The target is a sporulation protein from Eubacteriales, possibly just one domain of it.

Target sequence: MKKKKWKKPRPRQESLRECLARAAEELELSASTVLDIPELECSPREVLLERHHGVLEYTDERIRVAARDVTVEIRGMDLRLGAMSQGALHIRGQVAAVEFIRS

Starting minibinder: NSLFKKIIVKLLMSIMDLKEILKVISIDENGTITINKSKASKKLIKKVEKALRELLKGIKNAKLSIEFSEDGKTVKFTLTKKV

Backbone model:
């Protein structure tokens, strides 16, 4: 196991800046690996997504797309798959929401 | 409650001025960001999206939701972490 546990030496009140730095440090612990989140352009009318690994679910109301480290979910109405190429995906319709889901 | 609010504020301040944040962005107790598109440029909205995607990289078992209002006037960003 690593050396001795970490601790802060000061018991005094933290400044806002110090509080935010500690919170960011906690997040840094979970980011030890490089995460690939695909580039996305989205609007109420369309979603253009790059670097996908295929479509997991496809309905008029919900499309789920695989990427390396996330699932991208598009919800709406009258959703259709437009252009699809190596690494690029174009979804059209009435887009209500886009979610990047990390596990 | 505001699991991410303090972190969200720090992130936004790293990419824009506090005055700009206070004018066009609303952040609730849960850290949900609401932007009125009539007050904010497309460039600002894109900056917020990109910053939240970078933050998502640091949070395991989380999701980032982007929601468009029916009237087209607002966009909401919500970052949620499963316990």
């Amino acid at each position: 196991m690593k050396k001795k546990k970490w601790k802060k030496p000061r018991p005094r009140q933290e400044s806002l800046r110090e509080c935010l730095a500690r919170a960011a440090e906690e997040l840094e612990l979970s980011a030890s690996t490089v995460l690939d989140i695909p580039e996305l352009e989205c609007s109420p009318r369309e979603v253009l997504l790059e670097r996908h690994h295929g479509v997991l679910e496809y309905t008029d109301e919900r499309i789920r797309v695989a990427a390396r480290d996330v699932t991208v979910e598009i919800r709406g109405m009258d959703l259709r798959l437009g252009a699809m190429s190596q690494g690029a995906l174009h979804i059209r319709g009435q887009v209500a929401a886009v979610e990047f889901i990390r596990s | 409650n505001s699991l991410f609010k303090k972190i969200i504020v720090k992130l936004l301040m790293s990419i824009m001025d506090l005055k700009e944040i206070l004018k066009v962005i609303s952040i609730d107790e849960n850290g949900t960001i609401t932007i009125n598109k009539s007050k904010a440029s497309k460039k600002l909205i894109k900056k917020v999206e990109k910053a939240l995607r970078e933050l998502l990289k640091g949070i395991k078992n989380a999701k980032l939701s982007i929601e468009f209002s029916e009237d087209g006037k607002t966009v909401k960003f919500t970052l949620t972490k499963k316990v």

All structures and outcomes here are computational predictions, with no assay behind them.

## Variant 1

Due to Arg53→Leu/Lys57→Gly/Asn61→Asp, the predicted interaction is reinforced. In the binder's third helix, Leu53 gives up a hydrogen bond to the target's Pro38 backbone and packs against Ile37 and Phe100, a pair that plausibly suits a nonpolar partner. Gly57 loses lysine's packing but gains a backbone hydrogen bond with the target's Thr33. Loop residue 61 stays peripheral. All three swaps are carried forward, their separate contributions unknown.

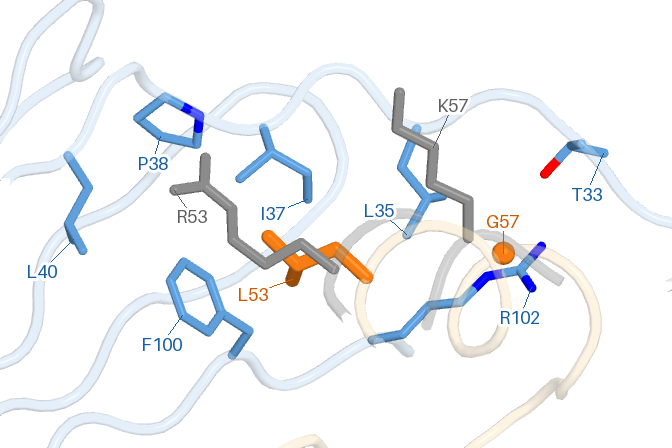
Lys57→Gly and Arg53→Leu near the target's Thr33, Ile37 and Phe100, with old side chains gray, new ones orange and target residues blue. Each close-up shows one of several predicted models, with close polar atoms joined by dashes; some don't hold up in repeat predictions, and the text doesn't count them.

## Variant 2

Leu3→Phe/Phe4→Leu/Ser14→Glu, compared with the best design so far, produces equivalent predicted binding. In the first helix, Phe3 rests on the target's Leu27 as leucine did, and position 4 still has no steady partner. The new glutamate sits near the target's Glu14, with no evident net cost from the like charges. The swaps are not kept.

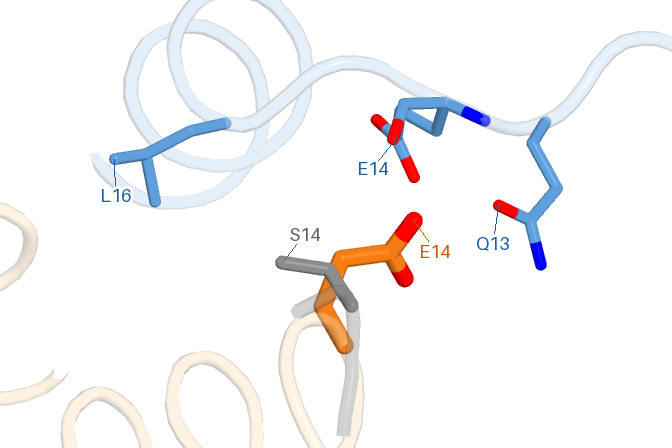
Ser14→Glu beside the target's Gln13, Glu14 and Leu16.

## Variant 3

Carrying Lys6→Gln/Glu54→Gln/Phe68→Ala, the binder is predicted to attach far less firmly, and its placement becomes uncertain. Lys6 had formed a salt bridge with the target's Glu26, while Glu54 made only glancing contact. Phe68, on the binder's third strand, had covered the target's Cys42, Ser43, Pro44 and Val95. Losing that ring is a likely cause, though not an isolated one.

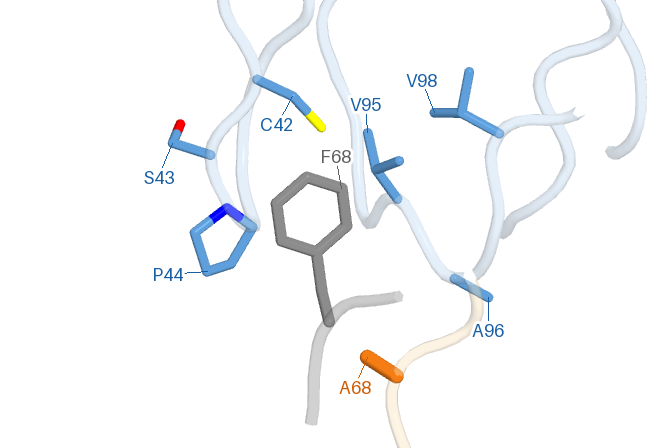
Phe68→Ala by the target's Cys42, Ser43, Pro44 and Val95.

## Variant 4

With Glu49→Asp/Leu64→Val/Phe68→Tyr, the binder is expected to bind far less tightly. No reliable pose emerges. Glu49 had only grazed the target's Leu40, but Leu64 had packed on the target's Phe100, which valine may be too short to reach. Tyrosine also brings a hydroxyl to the largely nonpolar patch under Phe68.

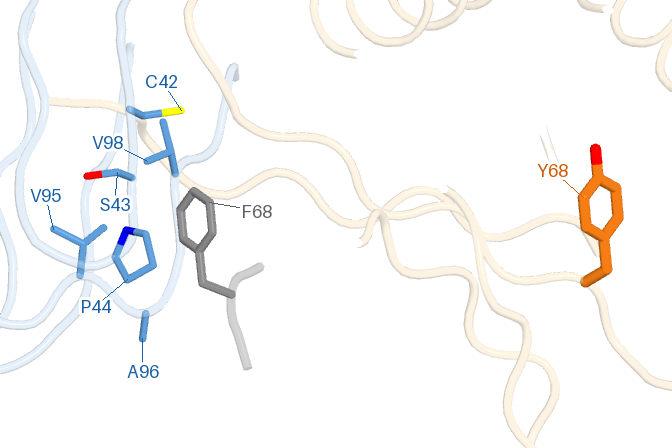
Phe68→Tyr, laid onto the earlier design's pose, by the target's Cys42, Pro44 and Val95.

## Variant 5

Due to Lys10→Asp/Lys46→Leu/Ile59→Val, the modelled contacts change, but the interaction is about as strong as before. Asp10 gains a salt bridge with the target's Arg22, while Leu46 loses lysine's hydrogen bond to the target's Leu40 backbone. Val59 trades a backbone bond to the target's Arg102 for packing on Leu29. Gains and losses may cancel, and the swaps are dropped.

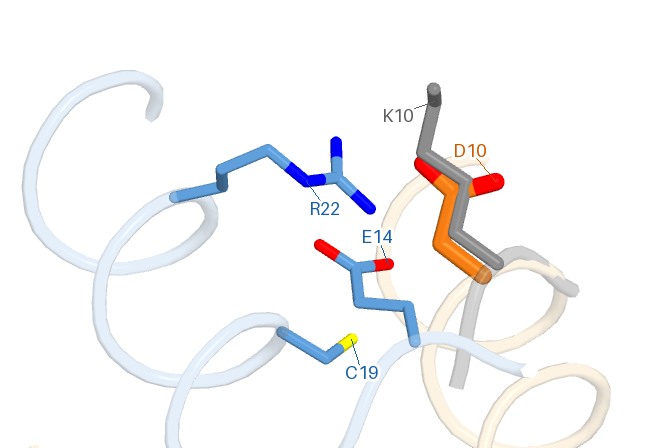
Lys10→Asp near the target's Cys19 and Arg22.

## Variant 6

Lys10→Trp/Leu53→Val/Asp61→Asn produces looser predicted binding than the best design so far. Trp10 gains packing on the target's Cys19, and position 61 remains marginal. Val53 keeps the target's Ile37 but no longer reaches Phe100, suggesting that length matters here. The binder's Ile7 also loses the target's Leu27.

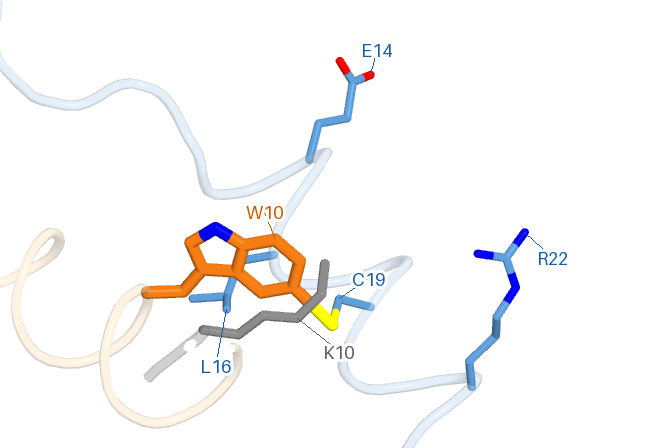
Lys10→Trp near the target's Leu16, Cys19 and Arg22.

## Variant 7

Carrying Glu54→Gln/Asp61→Glu/Phe68→Ala, the binder is predicted to attach much less firmly. Positions 54 and 61 stay peripheral. Ala68 preserves the backbone bond with the target's Ala96 but loses all the ring's packing, so strand pairing alone seems insufficient. The binder's Gly57 also loses its bond with the target's Thr33. Both Ala68 variants include Gln54, leaving the blame unresolved.

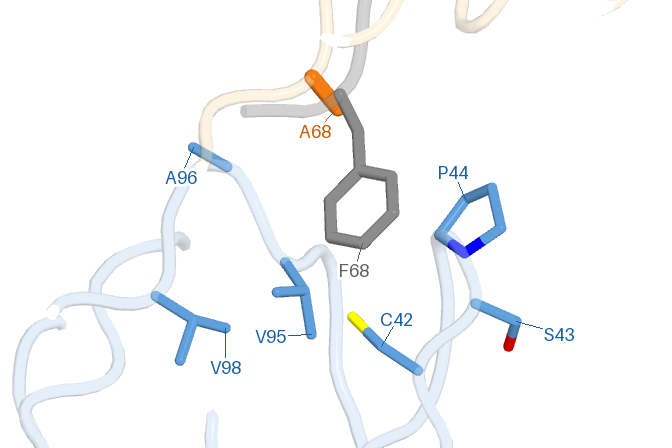
Phe68→Ala beside the target's Pro44, Val95 and Ala96.

## Variant 8

With Lys46→Glu/Leu53→Ile/Leu56→Ala, the binder is expected to bind far less tightly, with no dependable placement. All three swaps lie in the third helix. The two leucines had covered the target's Leu35, Ile37 and Phe100, so reshaping one and shortening the other probably loosens this hydrophobic cluster. Glu46 also brings negative charge toward the target's Glu39 and Glu41.

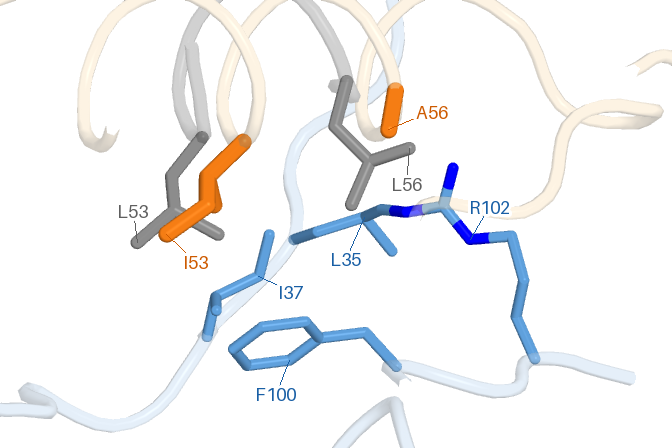
Leu53→Ile and Leu56→Ala by the target's Leu35, Ile37 and Phe100.

## Variant 9

Due to Leu3→Ala/Glu49→Asp/Lys63→Glu, the predicted interaction is severely undermined. Ala3 only brushes the target's Leu27, and Asp49 stays marginal. On the third strand, Lys63 had formed a salt bridge with the target's Glu99. Glutamate turns toward Arg102 instead, perhaps repelled by its former partner. The binder's Leu53 and Leu56 also lose contact with the target's Ile37 and Leu35, respectively.

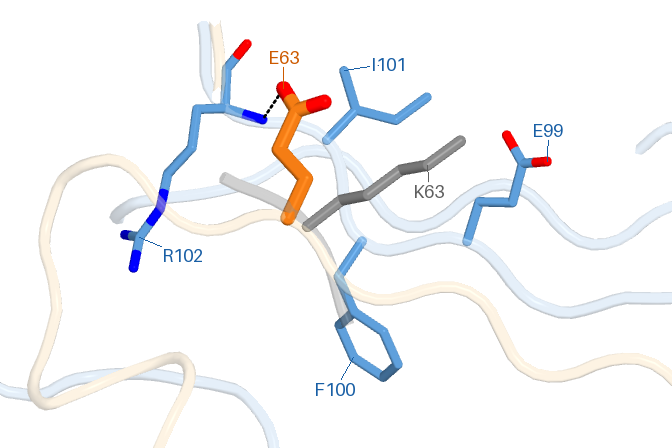
Lys63→Glu near the target's Glu99, Ile101 and Arg102.

## Variant 10

Leu55→Phe/Gly58→Glu/Ile59→Glu, set against the best design so far, produces looser predicted binding. Phe55 loses leucine's packing on the target's Leu20. Neither glutamate forms a salt bridge with the target's nearby Arg102, and position 59 loses its backbone bond to it. The pose shifts, and the binder's Leu3 and Ile7 leave the target's Leu27. Charge may be ill-suited beside this leucine-rich surface.

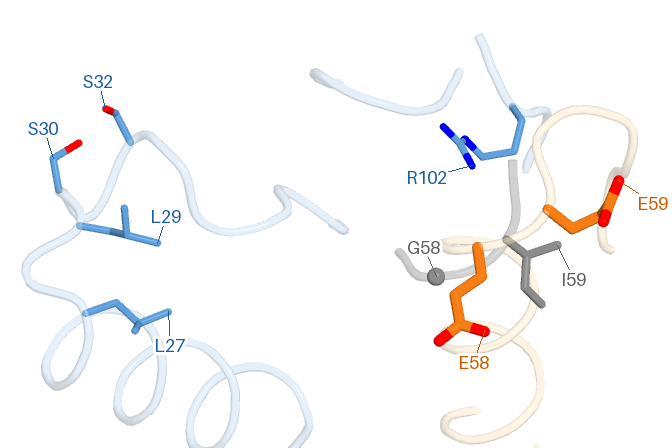
Gly58→Glu and Ile59→Glu near the target's Leu27, Leu29 and Arg102.

## Variant 11

Carrying Lys6→Glu/Lys37→Leu/Ile66→Val, the binder is predicted to attach with about equal firmness. Glu6 forfeits the salt bridge with the target's Glu26, which therefore looks dispensable. Loop position 37 loses only a faint touch on the target's Pro44. Val66, another β-branched residue suited to a strand, keeps the backbone pairing with the target's Val98 and packs against it. None is retained.

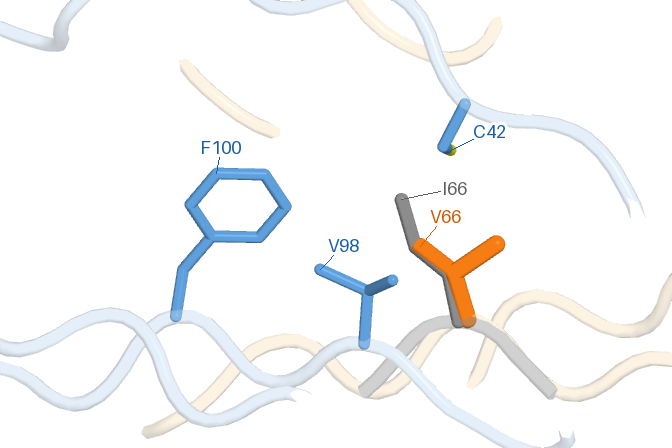
Ile66→Val by the target's Cys42, Val98 and Phe100.

## Variant 12

With Ser14→His/Ser65→Leu/Val83→Gln, the binder is expected to bind more tightly. Ser14 had scarcely met the target. His14 hydrogen-bonds to the backbone of the target's Glu14, Ser15 and Leu16, packing on these and Cys19. Leu65 loses serine's hydrogen bond to the target's Glu99 but still lies against it, and Gln83 has no steady contact. Histidine, both polar and flat, is the likeliest contributor, though untested alone. This becomes the best design so far.

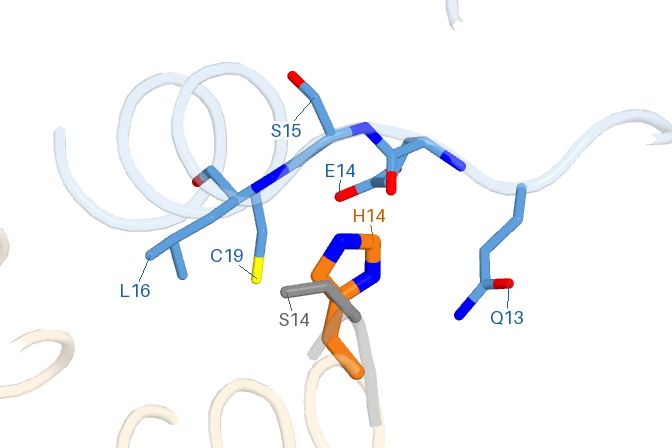
Ser14→His by the target's Glu14, Ser15, Leu16 and Cys19.

## Variant 13

Due to Ile15→Val/Lys37→Arg/Leu56→Phe, modelled packing is rearranged, yet overall binding is essentially undisturbed. Val15 remains marginal, and Arg37 settles on the target's Pro44. Phe56 leaves the target's Leu35 for Ile37, Val70, Phe100, Ile101 and Arg102. The ring evidently fits, but the binder's Gly57 bond to the target's Thr33 and some Lys63 packing disappear, perhaps offsetting it. The swaps are not adopted.

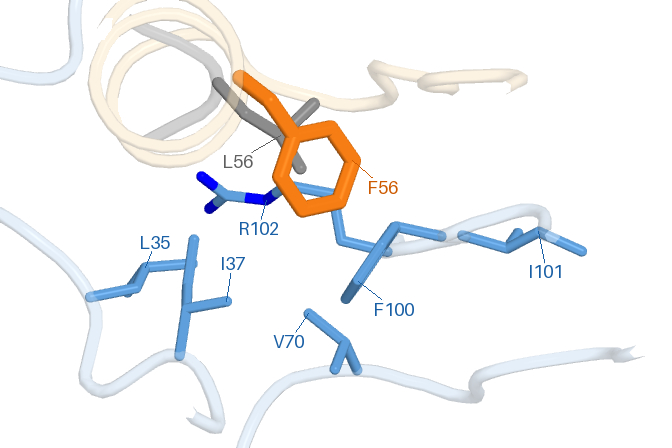
Leu56→Phe among the target's Leu35, Ile37, Val70 and Phe100.

## Variant 14

Leu11→Arg/Leu65→Lys/Phe68→Arg produces far looser predicted binding than the best design so far, and no trustworthy pose. Leu11 had packed on the target's Leu16 and Leu20, and Phe68 on the patch around Val95. Placing charge at both nonpolar sites probably costs more than Lys65 could gain beside the target's Glu99.

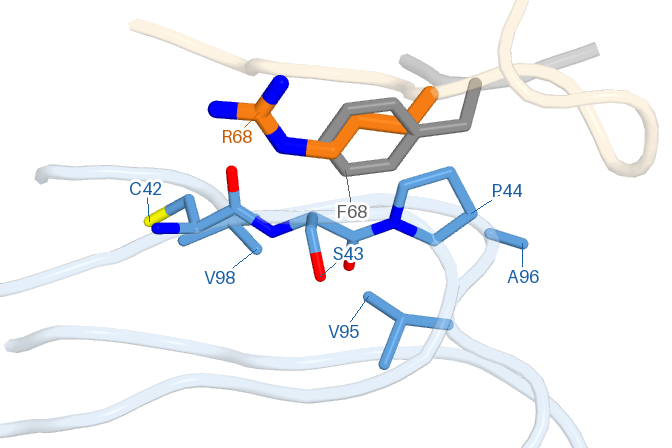
Phe68→Arg, laid onto the earlier design's pose, by the target's Cys42, Pro44 and Val95.

## Variant 15

Carrying Ala51→Leu/Ala62→Ile/Leu65→Phe, the binder is predicted to attach far less firmly. Positions 51 and 65 keep their target partners, Leu16 and Glu99. Ile62, however, loses alanine's backbone pairing with the target's Arg102, and the binder's Gly57 loses its bonds to the target's Thr33 and Arg102. Extra bulk may be prying this region apart.

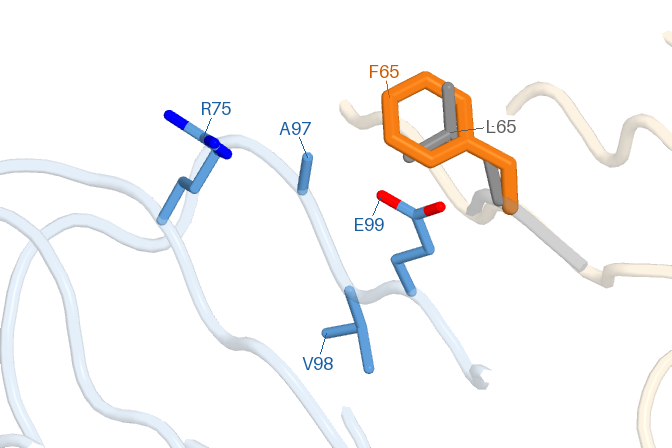
Leu65→Phe near the target's Arg75, Ala97 and Glu99.

## Variant 16

With Ile15→Gln/Leu53→Phe/Leu64→Gln, the binder is expected to bind much less tightly, and its pose is unresolved. Ile15 had been at the fringe of the interface. Leu53 had packed on the target's Phe100, and Leu64 had paired with that residue's backbone. A larger ring and a polar amide may both fit poorly beside it.

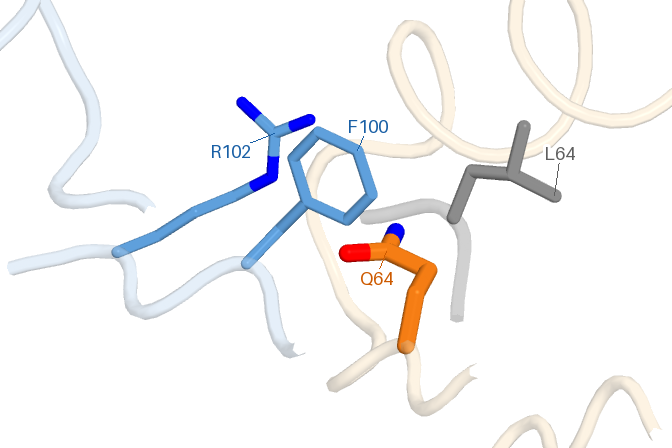
Leu64→Gln near the target's Phe100 and Arg102.

## Variant 17

Due to Ile15→Leu/Gly57→Val/Phe68→Tyr, the predicted interaction is greatly undermined. Leu15 stays marginal, and Tyr68 keeps phenylalanine's contacts, so these reveal no penalty from the hydroxyl. Val57 packs on the target's Val34 and Leu35 but loses the backbone bond with Thr33, and the binder's Leu56 loses its bond to the target's Arg102. Glycine may allow a closer approach, although Tyr68 cannot be cleared.

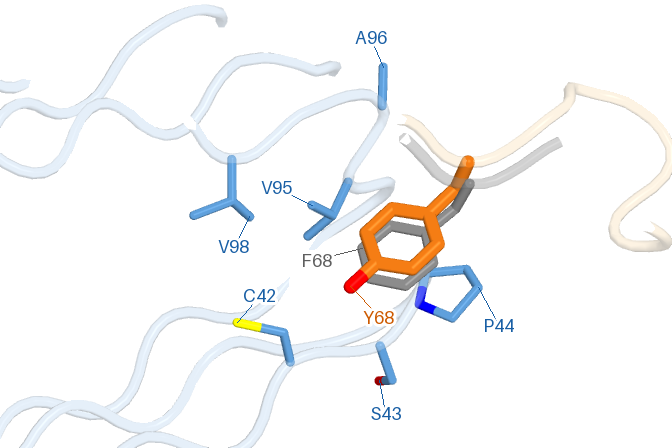
Phe68→Tyr against the target's Cys42, Ser43, Pro44 and Val95.

## Variant 18

Leu56→Ile/Leu65→Phe/Ile66→Val, compared with the best design so far, produces far looser predicted binding, without a settled pose. Val66 was tolerated earlier, so suspicion falls on the other swaps. β-branched Ile56 may sit poorly in the helix where leucine met the target's Leu35, and Phe65, beside the target's Glu99, has already appeared in a much weaker variant.

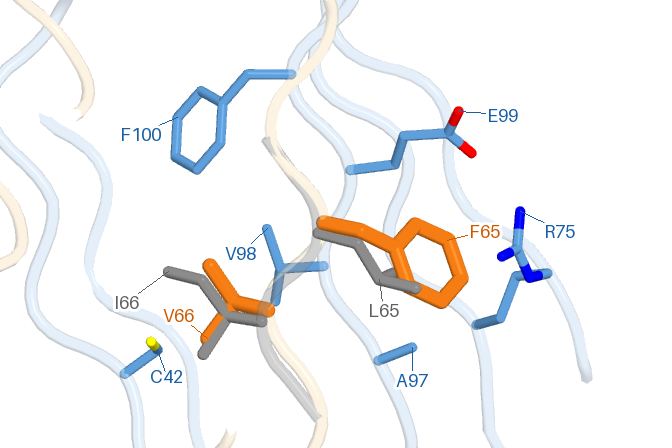
Ile66→Val and Leu65→Phe by the target's Val98, Glu99 and Phe100.

## The best design

Variant 12 is the best overall, combining Ser14→His/Arg53→Leu/Lys57→Gly/Asn61→Asp/Ser65→Leu/Val83→Gln. It is predicted to bind far better than the start, with a confidently modelled interface.

Final sequence: NSLFKKIIVKLLMHIMDLKEILKVISIDENGTITINKSKASKKLIKKVEKALLELLGGIKDAKLLIEFSEDGKTVKFTLTKKQ

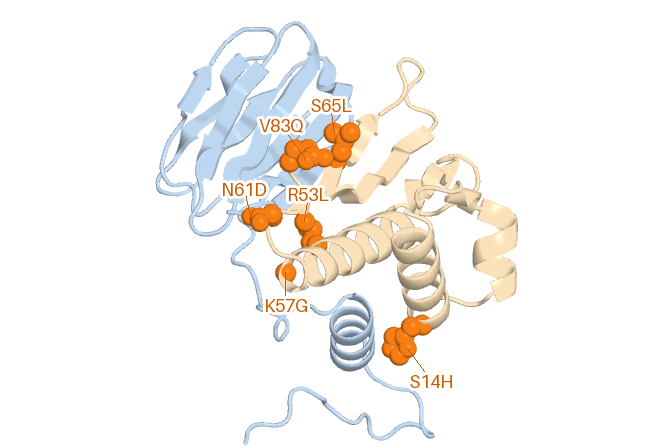
The final complex, with the target pale blue, the binder pale orange and side chains that differ from the start as orange spheres.

## What the target wants

The predictions favor a binder strand that pairs, through positions 62, 64, 66 and 68, with the target's Arg102, Phe100, Val98 and Ala96. They favor small Ala62, Lys63 opposite the target's Glu99, leucine at 64 and 65, isoleucine or valine at 66, and Phe68 over the target's Cys42–Pro44 and Val95.

In the binder's helices, they favor Leu53 and leucine or phenylalanine at 56 against the target's Leu35, Ile37 and Phe100, with Gly57 close to Thr33. Nonpolar binder residues at 3, 7, 11, 55 and 59 cover the target's Leu16, Leu20 and Leu27, while His14 engages the backbone just ahead of that helix. The binder's lysines at 6, 10, 37 and 46 appear more forgiving.

The predictions argue against charge on the nonpolar patches, an acid at 63, bulk at 62, phenylalanine at 65, and replacing Leu53, Gly57 or Leu64. Every variant that replaces Phe68 is predicted to be far weaker. Because swaps always come in groups, each of these preferences remains an inference.